# Side-chain swaps in a minibinder against a DUF3806 protein

The starting design was a 68-residue minibinder that laid two helices against a DUF3806 domain-containing protein from Catenulispora. Structures and effects on binding throughout are computed estimates, not measured results.

Target sequence: MTSRTKPGGGETGEDMSLPEALAAELTRIAEQYRRLPHSKFALRLEPYGDRARAGHWLASQLTALAQGIESWDSPRPPVWRELPVLGVFALGDQIAVVGNDLLSAYRSLKDPHGILVWTPGEGRVPADEAMAAVLESATALRLAL

Starting design: MSKKELIKKIKKFFKNIIKKYIKDKEVNPLEAAIEYFKLKLKWLGVDEKEIEEEEKKAKELIEKLKKQ

Predicted complex (target, then binder):
């Protein structure tokens, strides 16, 4: 009977949780932006427009969900705040910090499937479903970069 | 969660993220972390004087941890 064993570890590895998977994607994305040559930030990247806009858009999605999670037990959605547009040299670091804010908020939830969180435009959704959607968006961006 | 409780949670988060970045020797994100911390406090209605005090505390923590 075979079991899946990771090389070098000697124990069976398994799928990453949603927050672990998002953390890995955001780490890679932040590093890609930190290493991106200045001349390449304005390069076209559909559907985002360009790489700078794509990074800012991702950061805005992260902070929007963090705000929605922080207010999950409120009968009203939060006042949605927007990140300032920073210079492109700060974009990777901004993504990393805002991503960690979202991850911290999500990890504090006792029942991410049962708890509904606020979203812009979609009302309340289960926290794990909102996180999965952000993970899909992060993965799509990573692959497009 | 009340606004007061959220502010307390955010202060704790940023103290922990500062410790993590210093432990991992990731100096570049510290400026972005401080600016985001100040922004989050502003969004929650913390007055500018208190934000400046919290920024000072964060910078003092960074210097203390770098000397460890």
């Amino acid at each position: 009977m075979t079991s899946r064993t990771k090389p070098g570890g000697g124990e069976t590895g398994e799928d990453m949780s949603l927050p672990e998977a998002l953390a890995a994607e955001l780490t890679r994305i932040a590093e890609q932006y930190r290493r991106l040559p200045h001349s390449k930030f304005a390069l076209r990247l559909e559907p985002y427009g360009d790489r700078a806009r794509a990074g800012h858009w991702l950061a805005s999605q992260l902070t929007a969900l963090a705000q929605g999670i922080e207010s999950w037990d409120s009968p009203r959605p939060p006042v949605w705040r927007e990140l300032p547009v920073l210079g492109v040299f700060a974009l990777g670091d901004q993504i990393a910090v805002v991503g960690n804010d979202l991850l911290s908020a999500y990890r504090s939830l006792k029942d991410p499937h049962g708890i509904l969180v606020w979203t812009p435009g979609e009302g309340r959704v289960p926290a794990d479903e909102a996180m999965a959607a952000v993970l899909e968006s992060a993965t799509a961006l990573r692959l497009a970069l | 969660m009340s606004k007061k409780e959220l502010i307390k949670k955010i202060k704790k988060f940023f103290k922990n993220i500062i410790k993590k970045y210093i432990k991992d020797k990731e100096v570049n994100p510290l400026e972005a972390a401080i600016e985001y911390f100040k922004l989050k406090l502003k969004w929650l209605g913390v007055d500018e004087k208190e934000i400046e005090e919290e920024e000072k505390k964060a910078k003092e923590l960074i210097e203390k941890l770098k000397k460890q």

Binder helix 1 ran along the target's helical surface, with L6 against E70 and the trio F13, I17 and Y21 around N100. On helix 2, A32 and A33 met target D93 and V97, Y36 and K40 converged on target D101, and L39 and W43 reached the target's R81–P84 loop. The binder's M1 made a backbone hydrogen bond with target D73.

Each candidate carried one swap in the template, the best design up to that point.

## K40H

Binder K40, on helix 2, formed salt bridges with target E70 and D101. Variant K40H, scored against the target, showed a large loss in predicted affinity. The candidate could not be placed reliably. Histidine is shorter than lysine and mostly neutral, so it probably could not serve both acids.

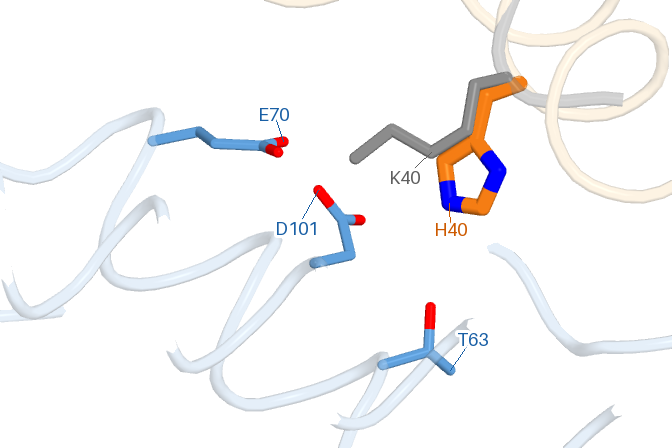
K40H laid onto the template's pose near T63, E70 and D101, with the old side chain gray, the new one orange and target residues blue. In every panel, a dashed line is a polar contact in that particular model; only those that persist from model to model count as bonds in the text.

## Y36G

Y36, on helix 2, rested against target L83, V97, V98 and D101 and hydrogen-bonded to D101. The Y36G variant's predicted affinity decreased sharply, and its position on the target became uncertain. Glycine offers neither a ring nor a hydroxyl, and it may also have weakened the helix.

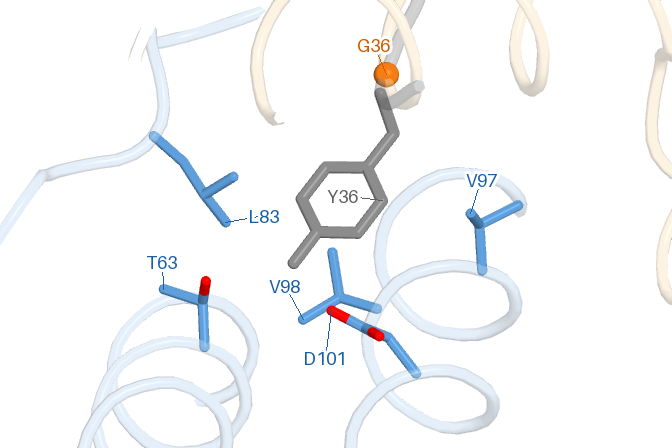
Y36G laid onto the template's pose beside target T63, L83, V97, V98 and D101.

## L6A

L6, early in helix 1, leaned against target E70. Engineered into the template, L6A loosened predicted binding. Alanine made no lasting contact, and binder W43 lost target E82 and L83. Leucine's extra length may have helped seat this end of both helices.

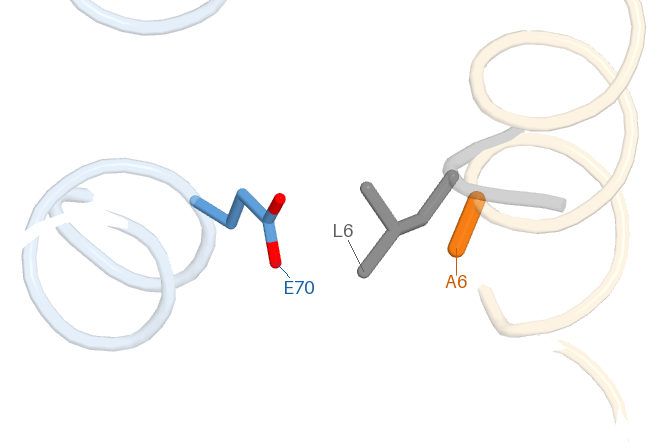
L6A beside target E70.

## Y36L

This swap put leucine in place of the tyrosine that touched target L83, V97, V98 and D101. Set against the template, the Y36L variant was predicted to bind more weakly. Leucine kept contact with V97, V98 and D101, but not with L83, and the hydrogen bond was gone. Binder K40 settled against D101, while W43 lost target E82 and L83. A smaller hydrocarbon apparently did only part of tyrosine's job.

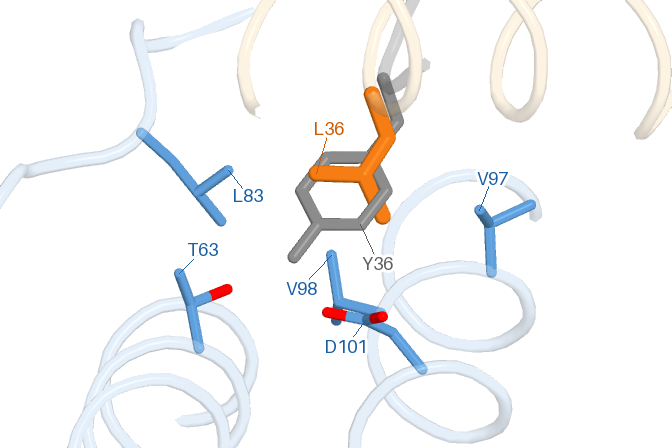
Y36L among target T63, L83, V97, V98 and D101.

## L6Y

Here tyrosine replaced the leucine lying against target E70. With L6Y swapped in, the design ended up a much weaker binder in the prediction. No dependable arrangement emerged, so contacts could not explain the result. The rigid ring may have fitted poorly where leucine sat.

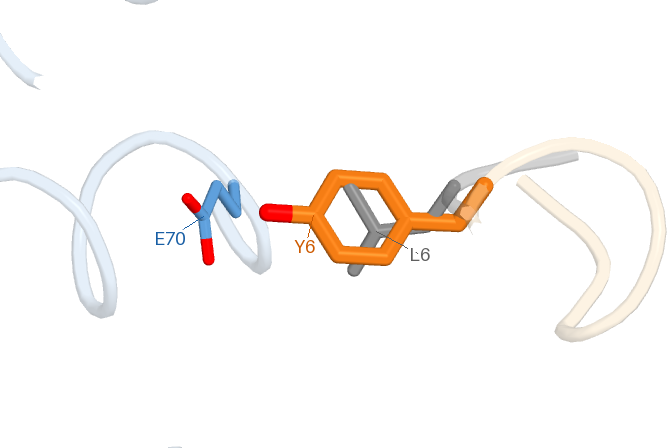
L6Y beside target E70.

## Y36S

Serine replaced the tyrosine that spanned target L83, V97 and V98 and bonded to D101. For the Y36S variant, predicted affinity fell far below the template's. Its placement was unresolved. Serine retains a hydroxyl, but presumably held it too near the backbone to reach D101 and left the hydrophobic patch uncovered.

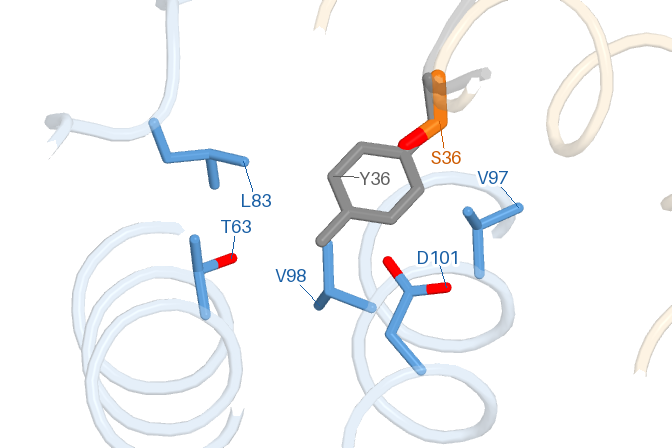
Y36S with target T63, L83, V97, V98 and D101.

## I17L

I17, on helix 1, lay against target N100. Variant I17L registered a gain in predicted affinity and became the template. Leucine touched the same N100, so the contacts did not account for the gain. It branches farther from the backbone and favors helices more than isoleucine does, which may have improved the fit.

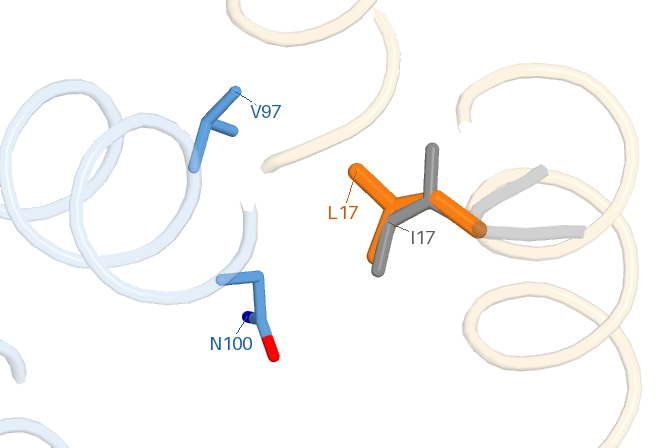
I17L near target V97 and N100.

## Y21S

In the I17L template, Y21 of helix 1 hydrogen-bonded to target N100. The Y21S variant's predicted affinity decreased greatly. Serine held no consistent contact, and binder A33 lost target V97. The short side chain probably could not bridge the distance that tyrosine had.

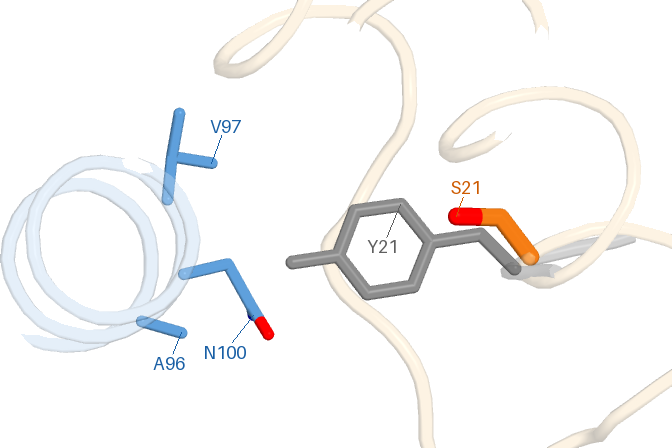
Y21S near target A96, V97 and N100.

## Y21K

Lysine was next tried in place of the tyrosine bonded to target N100. Built into the template, Y21K loosened predicted binding considerably. The lysine only grazed N100. Length and a hydrogen-bond donor were apparently not enough, and both swaps here pointed to a role for the rigid ring.

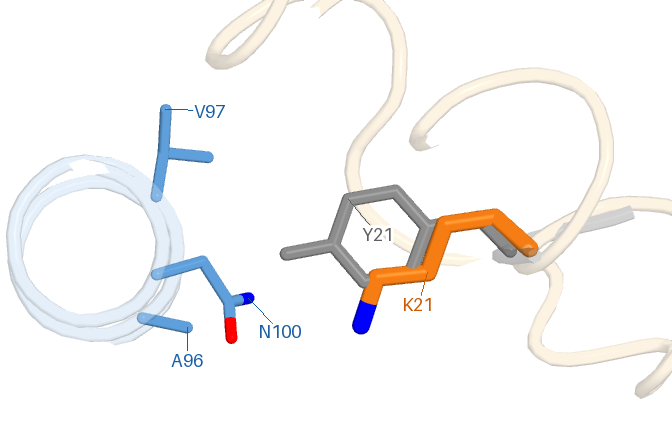
Y21K near target A96, V97 and N100.

## Y36F

Y36F removed only the hydroxyl from the residue that contacted target L83, V97 and V98 and bonded to D101. Compared with the template, the variant was predicted to bind far more weakly. It found no trustworthy position, which suggested that the bond to D101 mattered. Leucine also lacked that bond yet had cost less, albeit in the earlier template, and the contacts left this difference unexplained.

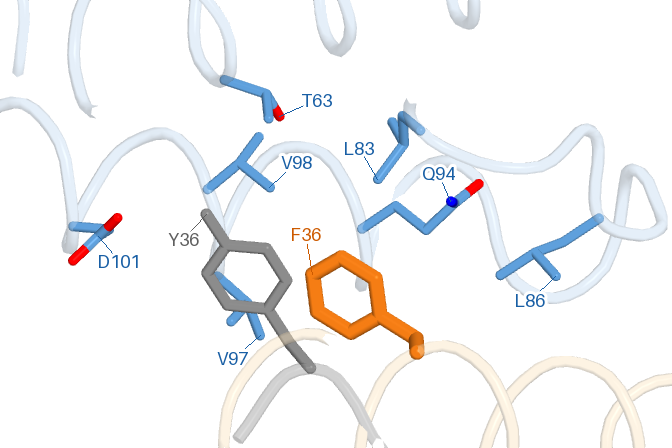
Y36F with target T63, L83, L86, Q94, V97, V98 and D101.

## N28Y

N28, at the start of helix 2, just brushed target D93. Swapping in N28Y left predicted binding about like the template's, and the swap was not kept. Tyrosine made equally little contact with D93, probably because the position lay at the rim of the interface.

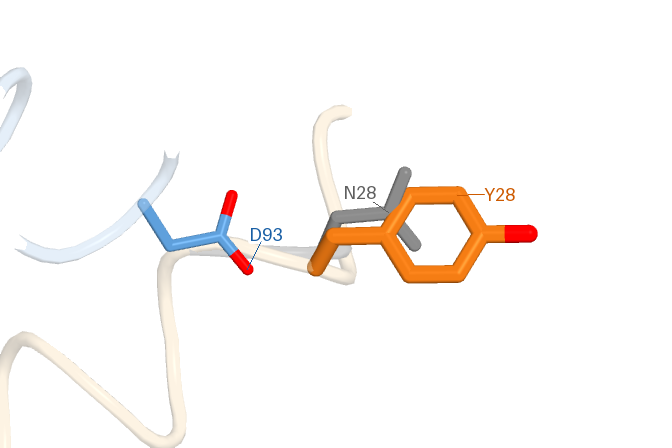
N28Y beside target D93.

## Y36K

This candidate had lysine instead of the tyrosine set against target L83, V97, V98 and D101. For Y36K, predicted affinity relative to the template fell steeply. The complex could not be modelled with confidence. Lysine might in principle pair with D101, but its charge likely suited the surrounding leucine and valines poorly.

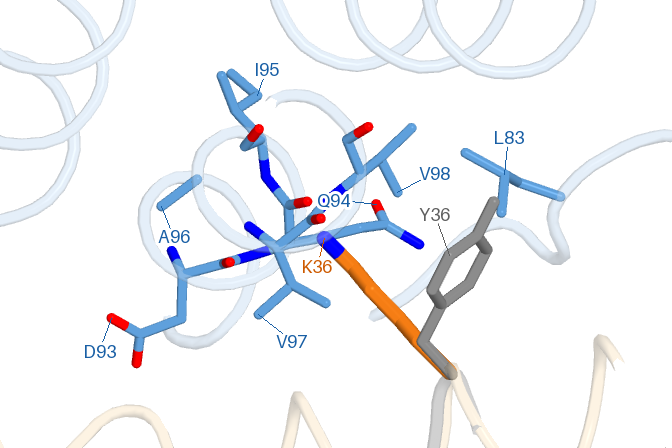
Y36K laid onto the template's pose near target L83 and D93 through V98.

## L17M

The template's L17 rested on target N100. Variant L17M showed a loss in predicted affinity. Methionine touched target V97 instead of N100. The more flexible chain may have fitted less snugly, though an N100 contact alone could not explain the preference, since isoleucine had one too.

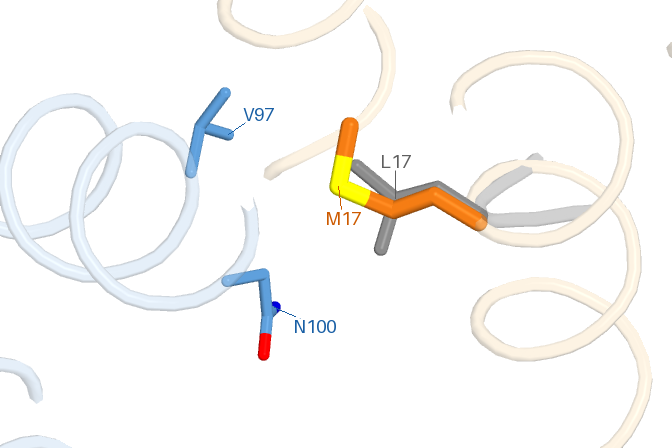
L17M near target V97 and N100.

## L39G

L39, on helix 2, sat against P84 in the target's loop. The L39G variant's predicted affinity decreased by a wide margin. Glycine lost P84 and came only into faint contact with target R81. Elsewhere, binder A32, E35 and W43 picked up target Q94, L86 and Q67 respectively, and W43 lost E82. The binder seemed to have shifted without its hydrophobic support on the proline, and glycine may have loosened the helix.

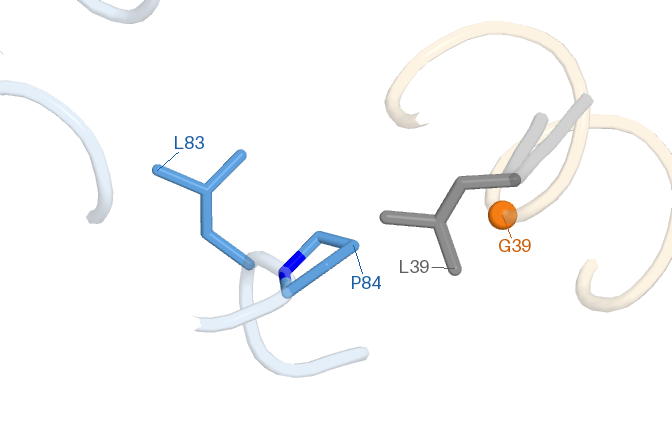
L39G beside target L83 and P84.

## L39W

Tryptophan took the place of the leucine touching target P84. Introduced into the template, L39W weakened predicted binding. Yet the new ring reached target T63, Q67 and R81 through P84, and hydrogen-bonded to the backbone of E82. Binder W43 gave up E82, met Q67 and formed hydrogen bonds to Q67 and the backbone of target V79. The added contacts did not explain the loss, but the bulky ring may have pushed W43 out of a better position.

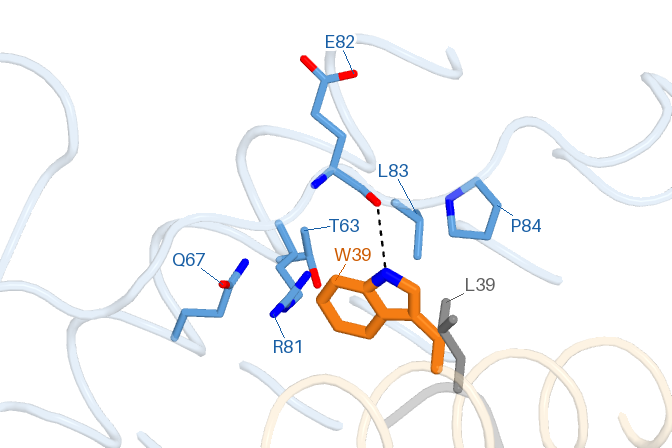
L39W with target T63, Q67, R81, E82, L83 and P84.

## F13M

F13, midway along helix 1, covered target N100, D101 and S104. Side by side, the F13M variant and the template were predicted to bind about equally, and the template stayed. Methionine kept D101 and S104 but lost N100. A flexible hydrophobic chain apparently covered this surface about as well as the phenyl ring.

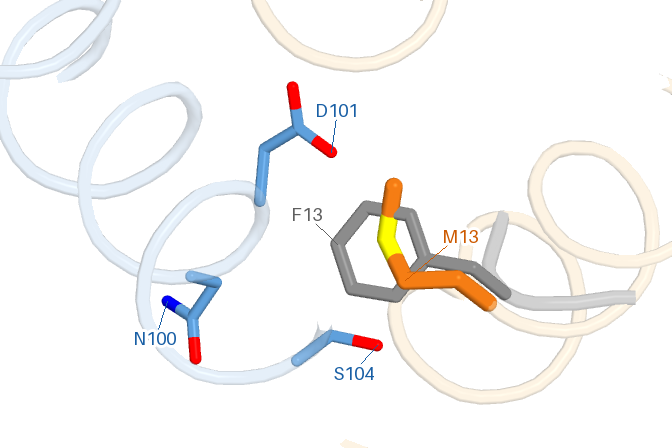
F13M with target N100, D101 and S104.

## F13W

Tryptophan replaced the phenylalanine lying over target N100, D101 and S104. With F13W swapped in, the design came out a stronger predicted binder and became the template. The ring met target V97 and D101 and hydrogen-bonded to N100, leaving S104, while binder K40 added close contact with D101. Tryptophan combines a broad face with an NH donor, which probably suited this partly hydrophobic, partly polar patch.

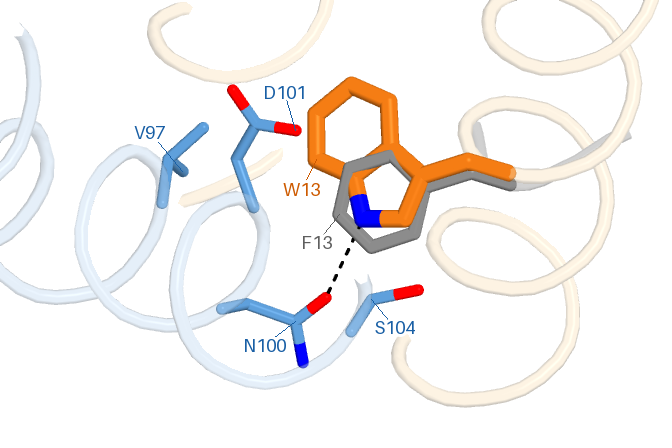
F13W with target V97, N100, D101 and S104.

## The resulting design

The best design carried I17L and F13W. It was predicted to bind far better than the start, with a confidently modelled interface.

Final design: MSKKELIKKIKKWFKNLIKKYIKDKEVNPLEAAIEYFKLKLKWLGVDEKEIEEEEKKAKELIEKLKKQ

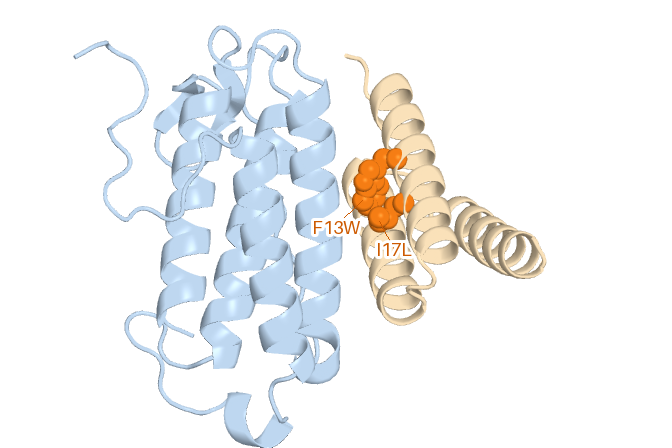
The final complex, with the target pale blue, the binder pale orange and the side chains changed from the start as orange spheres.

## What the target wants

The predictions favored a binder anchored around target V97, N100 and D101. Position 36 called for tyrosine, with its ring against L83, V97 and V98 and its hydroxyl on D101. Position 40 favored lysine between E70 and D101. Tyrosine also did best at 21, although in the final design it lay against V97 without its earlier bond to N100. Tryptophan at 13 supplied a bond to N100, with leucine preferred beside it at 17.

Leucine suited position 6, against target E70, and position 39, against target P84, where both smaller and bulkier replacements fared worse. Position 28 was indifferent to the one swap tried. The predictions argued against glycine at helix 2 contacts, histidine at 40, methionine at 17, replacing either interface tyrosine, and adding bulk merely to collect contacts.